Designing a nanobody against a RelE/ParE family toxin

An arginine stands out at this site, sitting on a helix among acidic residues and glutamines, with hydrophobic side chains nearby. It belongs to the target, a RelE/ParE family toxin from a Bacteroidota type II toxin-antitoxin system. All structures and binding outcomes here are computed, and none has been checked by experiment.

Target sequence: MEITVRKSFVKELQKLPSKIQQSVREILDELEQALDLESSGVDYKYMEGQKKGQNYYRIRVGGWRMGVEYKPPVDEQTAAAIVITILSRGDIYKKFPPK

Starting nanobody: EVQLVESGGGVVQPGGSLRLSCAASGFIVEDSDVSWVRQAPGKGPEWVSSIMGTLPLSLYADSVKGRFTISRDNSKNTLYLQMNSLRPEDTALYYCARDENVGFGSAYDYSSQGTLVTVSS

Here is the predicted structure of the unmutated complex.
Amino acid sequence: MEITVRKSFVKELQKLPSKIQQSVREILDELEQALDLESSGVDYKYMEGQKKGQNYYRIRVGGWRMGVEYKPPVDEQTAAAIVITILSRGDIYKKFPPK
Amino acid sequence: EVQLVESGGGVVQPGGSLRLSCAASGFIVEDSDVSWVRQAPGKGPEWVSSIMGTLPLSLYADSVKGRFTISRDNSKNTLYLQMNSLRPEDTALYYCARDENVGFGSAYDYSSQGTLVTVSS
Repeated sequence: MEITVRKSFVKELQKLPSKIQQSVREILDELEQALDLESSGVDYKYMEGQKKGQNYYRIRVGGWRMGVEYKPPVDEQTAAAIVITILSRGDIYKKFPPK
Repeated sequence: EVQLVESGGGVVQPGGSLRLSCAASGFIVEDSDVSWVRQAPGKGPEWVSSIMGTLPLSLYADSVKGRFTISRDNSKNTLYLQMNSLRPEDTALYYCARDENVGFGSAYDYSSQGTLVTVSS
């Protein structure tokens, strides 16, 4: 699928331990090669309580969570994900999805 | 033919700076994941920094964060490592490498021969 990253995510990731940075790199490569989120093999979960028309997920990376917006494949359109943030397990449920 | 040719090594005092260059041929640096790796005397290879080809993403080892900056010049197909605030523990052979597989460990299919960086008073 096509991947886009936000500048905020890049800044947040660079502050994290190098082990987490490498795990994120691996996850991003798995997502790029996958046809959809379900076939990617990443540990994803739908974010509860989001508005109609939003499609936010979190992906587990050790004690951290990547917040993404997912666009599933429709007809001939390739799936896409926008990587918005990476936060601690506790913080992701307080700060993501953006209101 | 894939080739990587590095330069910029030398001897510096602690607190000094060096800029390493790595010119690539036979592939496009902009489209590839490329890394700097170092090997200190008597030790195994240590990953230093990577820049991802398709994403605006640069990664750093904990030991070099805030001191080293990876960059590339796509018009010259060249990778750089700016090393500031150098310490004696940064003394190593530095080489650049292309990542073929991103997984549970760095997998490099091509690497340069290396340039020696010595940090001593």

Numbering is sequential along each chain and follows no antibody scheme. Mutations are always in the nanobody, and each step is built on and compared with the best design so far.

Step 1. S50Y puts a large aromatic at the base of CDR2. The starting design has no reliable docking, so its residues have no contacts to report. Per the model, S50Y probably lowers affinity. The variant cannot be placed reliably either, leaving the cause unknown.

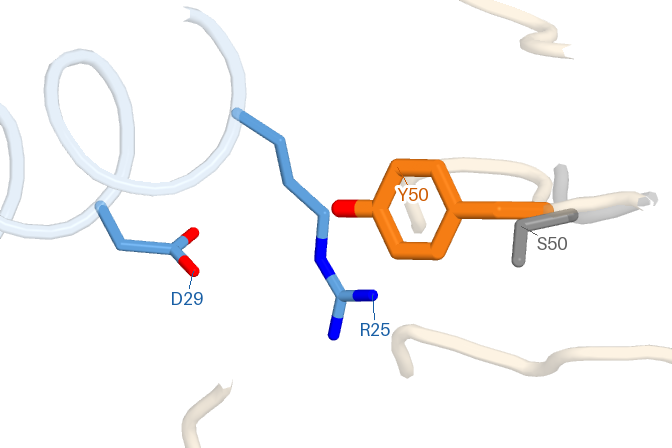
S50Y with target Arg25 and Asp29; close-ups show the old side chain in gray, the new one in orange and target residues in blue. These views use one predicted model apiece and draw its polar contacts as dashes; the text follows the consensus of the predictions, so the two can differ.

Step 2. S58T adds a methyl group at the end of CDR2 while keeping the hydroxyl. All told, the variant is predicted to bind about the same. Its docking remains uncertain, and Ser58 stays.

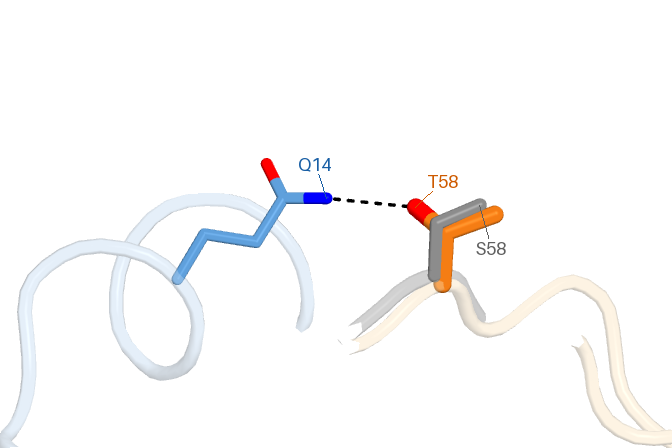
S58T with target Gln14.

Step 3. L59N makes a leucine beside CDR2 polar, and V102Y enlarges a CDR3 valine. Predicted verdict: loss. With no dependable structure, neither mutation can be singled out.

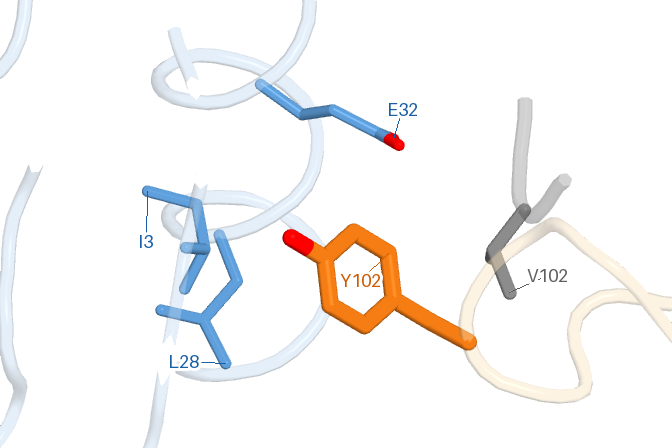
V102Y with target Ile3, Leu28 and Glu32, the old binder overlaid on the new pose.

Step 4. D33Q removes a negative charge from CDR1, while L57F makes a CDR2 leucine aromatic. The model expects binding to fall. It offers no trustworthy contacts to say why.

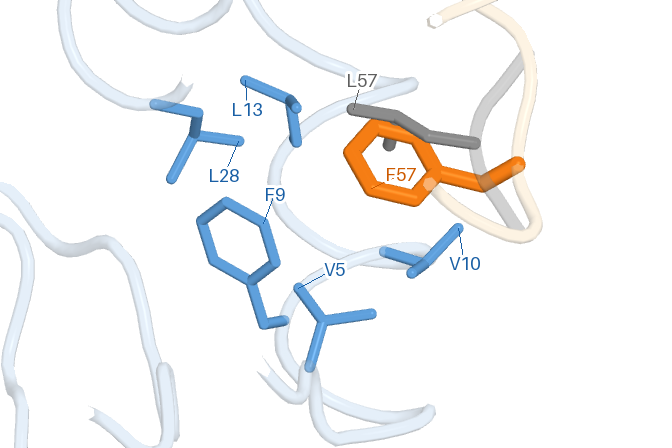
L57F with target Val5, Phe9, Val10, Leu13 and Leu28.

Step 5. L57H brings a polar ring into CDR2, and F104M trades a CDR3 aromatic for a flexible chain. Per the model, the pair probably reduces affinity. The binding mode is still unresolved.

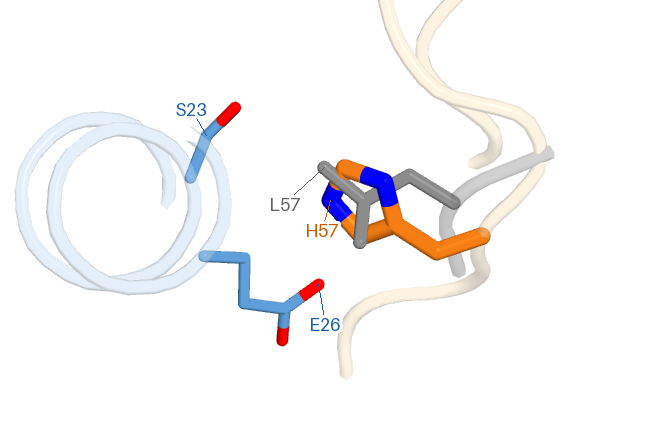
L57H with target Ser23 and Glu26, the old binder overlaid on the new pose.

Step 6. L57N, S58D and L59W rewrite three consecutive residues as an amide, an acid and a bulky aromatic. Overall, this variant is predicted to bind more weakly, again without a settled orientation.

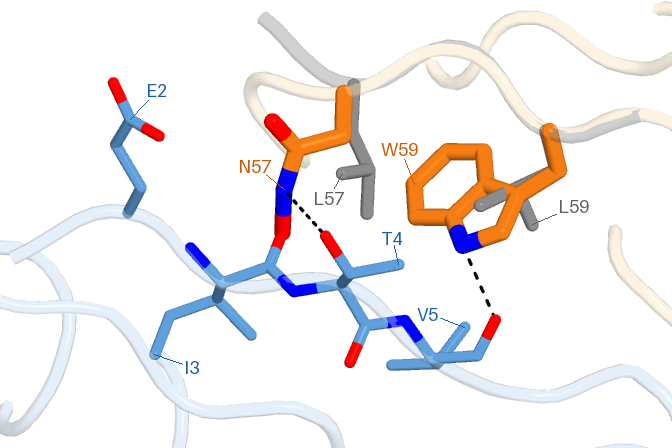
L57N and L59W with target Glu2 through Val5, the old binder overlaid on the new pose.

Step 7. D33W and L59Y install aromatics in CDR1 and beside CDR2. The computed verdict is a loss. Large rings often supply interface surface, but this pair yields no convincing complex.

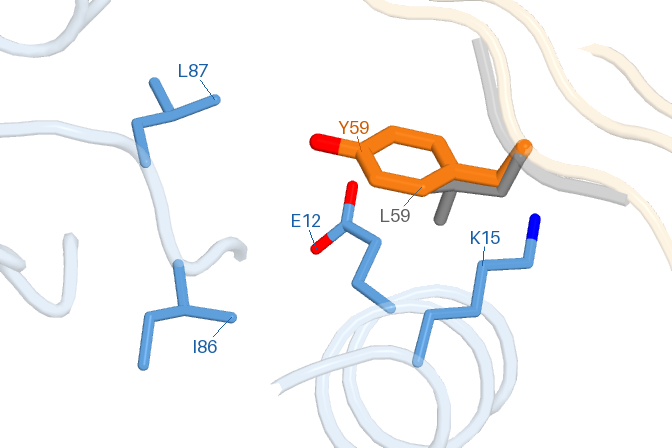
L59Y with target Glu12, Lys15, Ile86 and Leu87, the old binder overlaid on the new pose.

Step 8. D33N turns the CDR1 acid into an amide, while T54I and S58F replace two CDR2 hydroxyl side chains with hydrophobic ones. The model expects binding to drop. The docking is too uncertain to apportion blame.

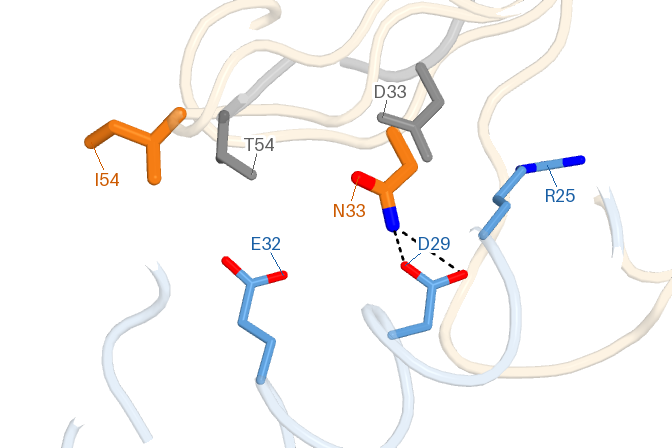
D33N and T54I with target Arg25, Asp29 and Glu32.

Step 9. L59G removes the leucine side chain altogether. Per the model, this probably costs affinity. No contacts can be assigned, though lost hydrophobic surface and a looser backbone are both plausible causes.

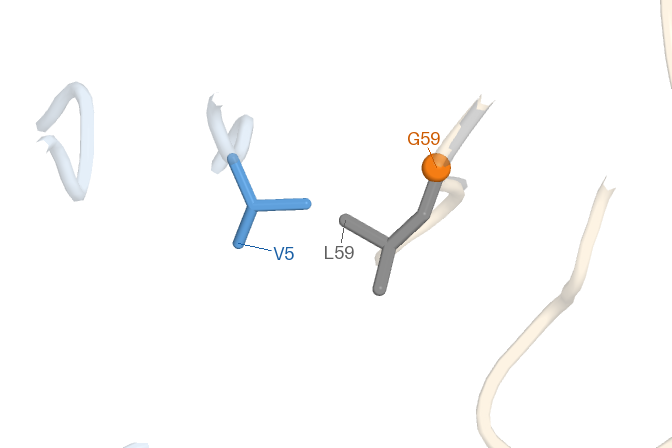
L59G with target Val5, the old binder overlaid on the new pose.

Step 10. D33E lengthens the acid, L57F adds a ring and S58A removes a hydroxyl. Taken together, they give weaker predicted binding, with no reliable interface to explain it.

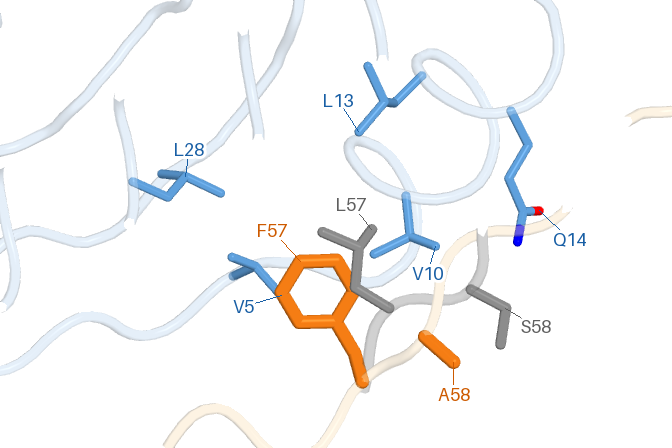
L57F and S58A with target Val5, Val10, Leu13, Gln14 and Leu28.

Step 11. L57N and S58N put amides in CDR2, and V102K adds a positive charge to CDR3. Modelled verdict: loss. The placement stays ambiguous, and the starting sequence is still the best design so far.

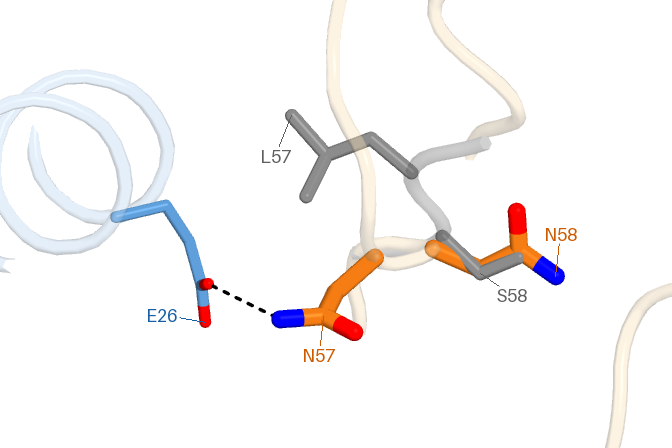
L57N and S58N with target Glu26, the old binder overlaid on the new pose.

Step 12. D33N, now alone, removes the charge of Asp33 while keeping its size. The model expects binding to rise, and the mutation is carried forward. A credible complex appears, with Asn33 hydrogen bonding to target Asp29. The likely reason is that a hydrogen bond donor has replaced an acid that repelled this acidic stretch of helix. Steps 4, 7 and 8 also removed the charge, so their other changes may have masked the benefit. That is clearest for step 8, which contained D33N itself.

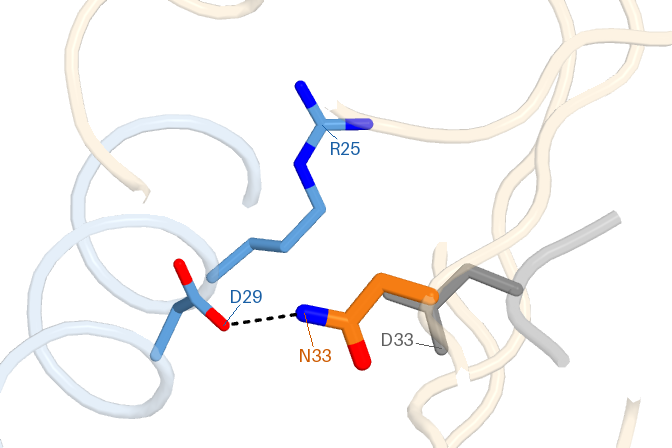
D33N with target Arg25 and Asp29.

Step 13. L59A trims a leucine that rests against target Leu13, Gln21 and Arg25, and F104R replaces a ring lying on target Glu26. All told, the variant is predicted to bind far more weakly. The defined docking disappears. Arginine might seem a natural partner for glutamate, but any attraction apparently fails to repay the packing given up at these positions.

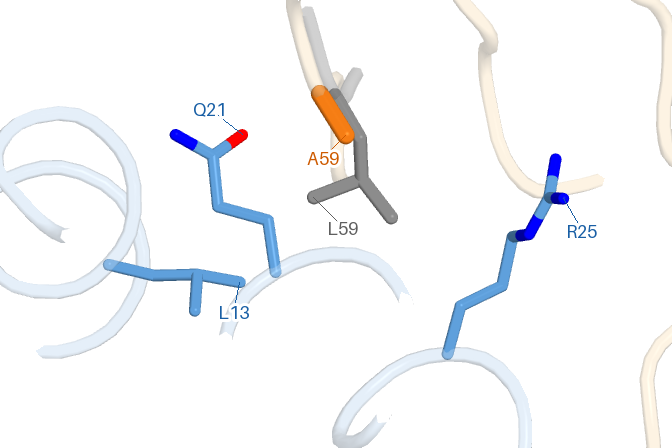
L59A with target Leu13, Gln21 and Arg25.

Step 14. I28T, L55G and S106G alter all three CDRs. Ile28 has no consistent target contact, Leu55 nestles against target Ile3, Val5 and Leu28, and Ser106 hydrogen bonds to target Arg25. Predicted verdict: a large loss. The nanobody can no longer be placed with confidence. Uncovering the hydrophobic patch under Leu55 is a reasonable suspect, though the lost hydroxyl and two flexible glycines could also matter.

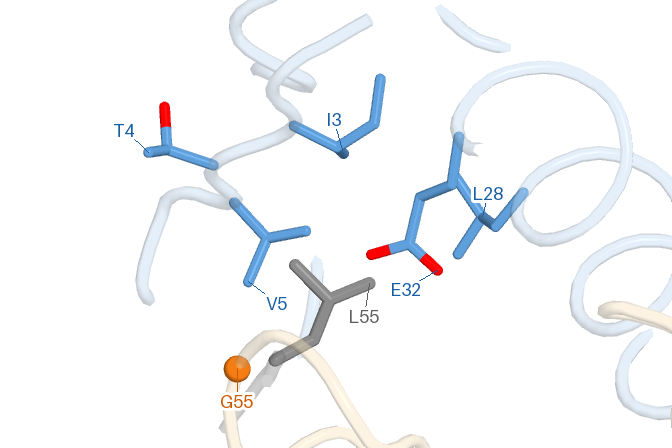
L55G with target Ile3, Val5 and Leu28, the variant overlaid on the earlier pose.

Step 15. T54Y, D99G and S106Y change three polar contacts. Thr54 hydrogen bonds to target Glu32, while target Arg25 makes a salt bridge with Asp99 and a hydrogen bond with Ser106, both in CDR3. The model expects binding to hold roughly level, and the mutations are not kept. Tyr54 hydrogen bonds to target Asp29 and leans on Glu32, whereas Gly99 and Tyr106 make no lasting contact. Either the new contacts offset the missing ones, or those links to Arg25 contribute little.

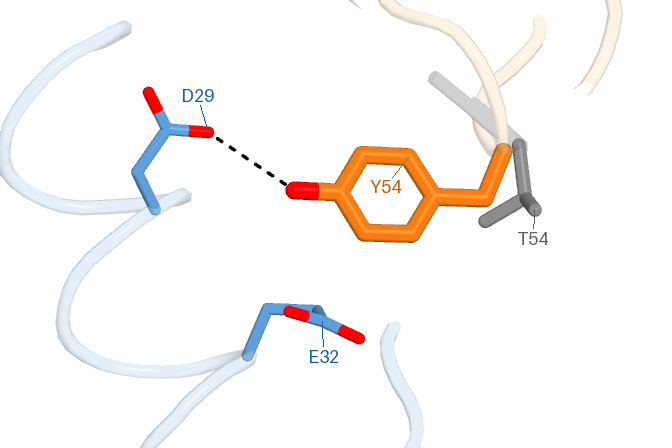
T54Y with target Asp29 and Glu32.

Step 16. L55G removes the side chain covering target Ile3, Val5 and Leu28, and F104K swaps the ring on target Glu26 for a cation. Per the model, the pair probably lowers affinity. The docking becomes unreliable. Sharing L55G with step 14 strengthens the case for leucine here, although neither step isolates it.

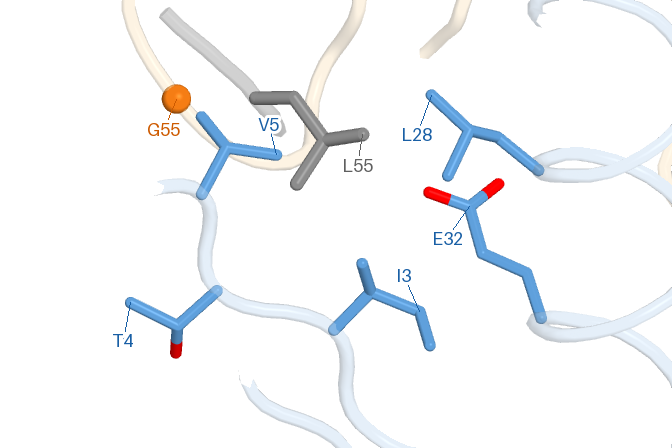
L55G with target Ile3, Thr4, Val5, Leu28 and Glu32.

Step 17. L59R puts a long, charged side chain where leucine meets target Leu13, Gln21 and Arg25. This variant is predicted to bind much more weakly. No clear binding mode survives, plausibly because the new charge sits poorly beside a leucine and another arginine. Together with the loss for glycine in step 9, this suggests that position 59 needs a hydrophobic side chain of about leucine's shape.

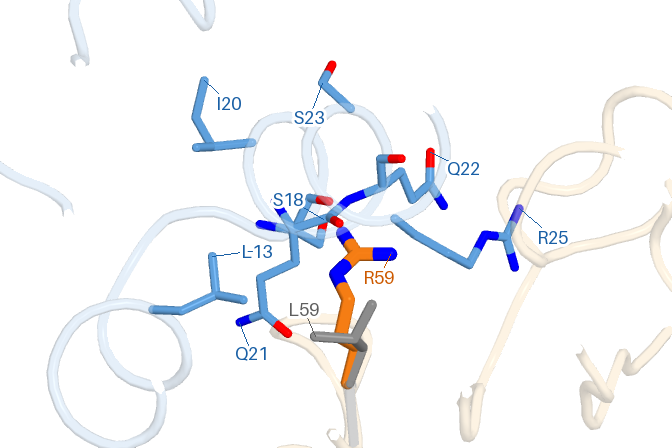
L59R with target Leu13, Gln21 and Arg25, the variant overlaid on the earlier pose.

Step 18. N33W, M52H and G105P make one change in each CDR. Asn33 hydrogen bonds to target Asp29, Met52 lies against target Arg25, and Gly105 only grazes target Glu26. Computed verdict: a large gain, and all three are carried forward. Trp33 keeps a hydrogen bond to Asp29 and also covers Arg25, His52 hydrogen bonds to target Glu32, and Pro105 has no persistent contact. Elsewhere, the backbone of nanobody Asp99 gains a hydrogen bond to Arg25, and Val102 settles against Glu26. In exchange, Leu57 leaves target Val10 and Leu13, and Ser58 loses its backbone hydrogen bond to target Gln14. Tryptophan offers both a flat face and an NH donor, so it may take over the packing on Arg25 and free position 52 for a polar role, while proline may stiffen CDR3. The credit belongs to the set, especially as Trp33 was part of a predicted loss in step 7.

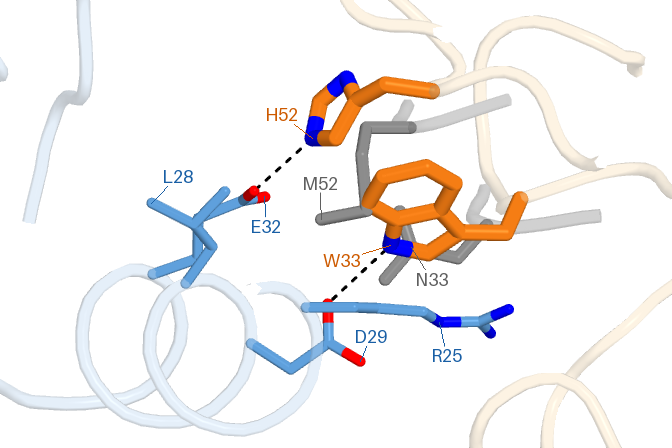
N33W and M52H with target Arg25, Leu28, Asp29 and Glu32.

Step 19. V29F enlarges a CDR1 residue with no regular target contact, and N101K adds a charge at a CDR3 position that just brushes target Arg25. The model expects binding to rise, and both are kept. Phe29 still makes no stable contact, and Lys101 still only skims Arg25. Farther away, Ser58 now hydrogen bonds to target Gln14 through both backbone and side chain, and Leu59 gains contact with target Leu13. The mutated residues' own contacts do not explain the result, which may reflect a shift in how the loops sit.

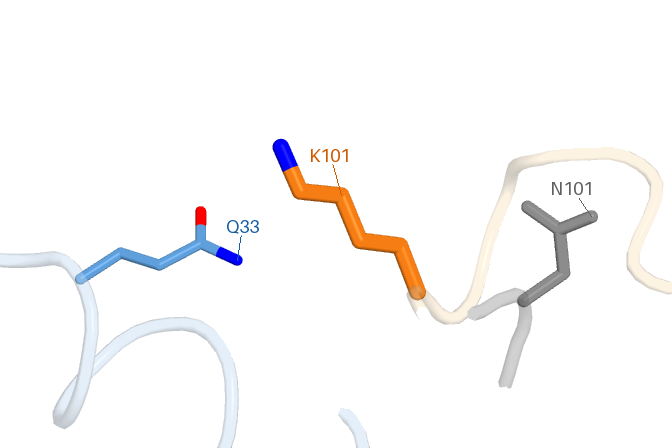
N101K with target Gln33, the old binder overlaid on the new pose.

The best design overall comes from step 19 and carries V29F, D33W, M52H, N101K and G105P relative to the start. Its predicted binding is far better than the starting nanobody's, and its interface is modelled with confidence.

Final nanobody: EVQLVESGGGVVQPGGSLRLSCAASGFIFEDSWVSWVRQAPGKGPEWVSSIHGTLPLSLYADSVKGRFTISRDNSKNTLYLQMNSLRPEDTALYYCARDEKVGFPSAYDYSSQGTLVTVSS

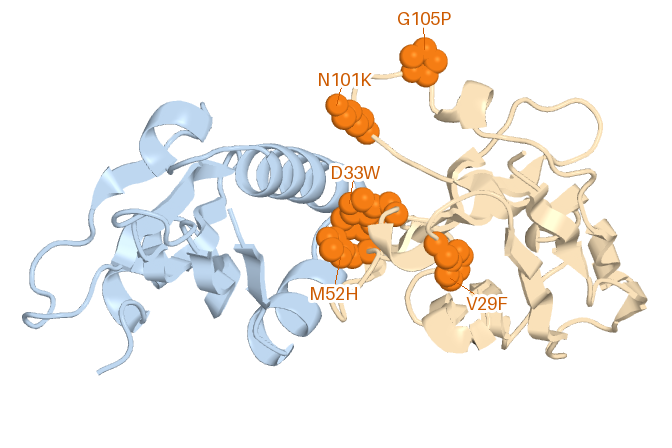
The final complex, with the target in pale blue, the nanobody in pale orange and side chains that differ from the start as orange spheres.

For this target, the predictions favor a binder that surrounds Arg25 and offers hydrogen bonds to the acids along the same helix. Nanobody Trp33, Leu59 and Val102 pack around that arginine, and Asp99 forms a salt bridge with it, though step 15 suggests the bridge is replaceable. Position 33 does best with a neutral donor for target Asp29, either asparagine or, in the best combination, tryptophan alongside a His52 that reaches target Glu32.

They also favor leucine at 55, over target Ile3 and Val5, and at 59, against target Leu13 and Gln21. Unchanged residues complete the interface: Pro56 meets target Val5, Trp47 meets Gln22, Ser58 and Tyr60 engage Gln14, and Asp62 and Lys65 hydrogen bond to target Ser18 and the Leu16 backbone, respectively. The things to avoid are an acid at 33 and a tiny or charged residue at 59. Glycine at 55 and replacements for Leu57 or Phe104 also look unfavorable, though that evidence comes only from combined mutations.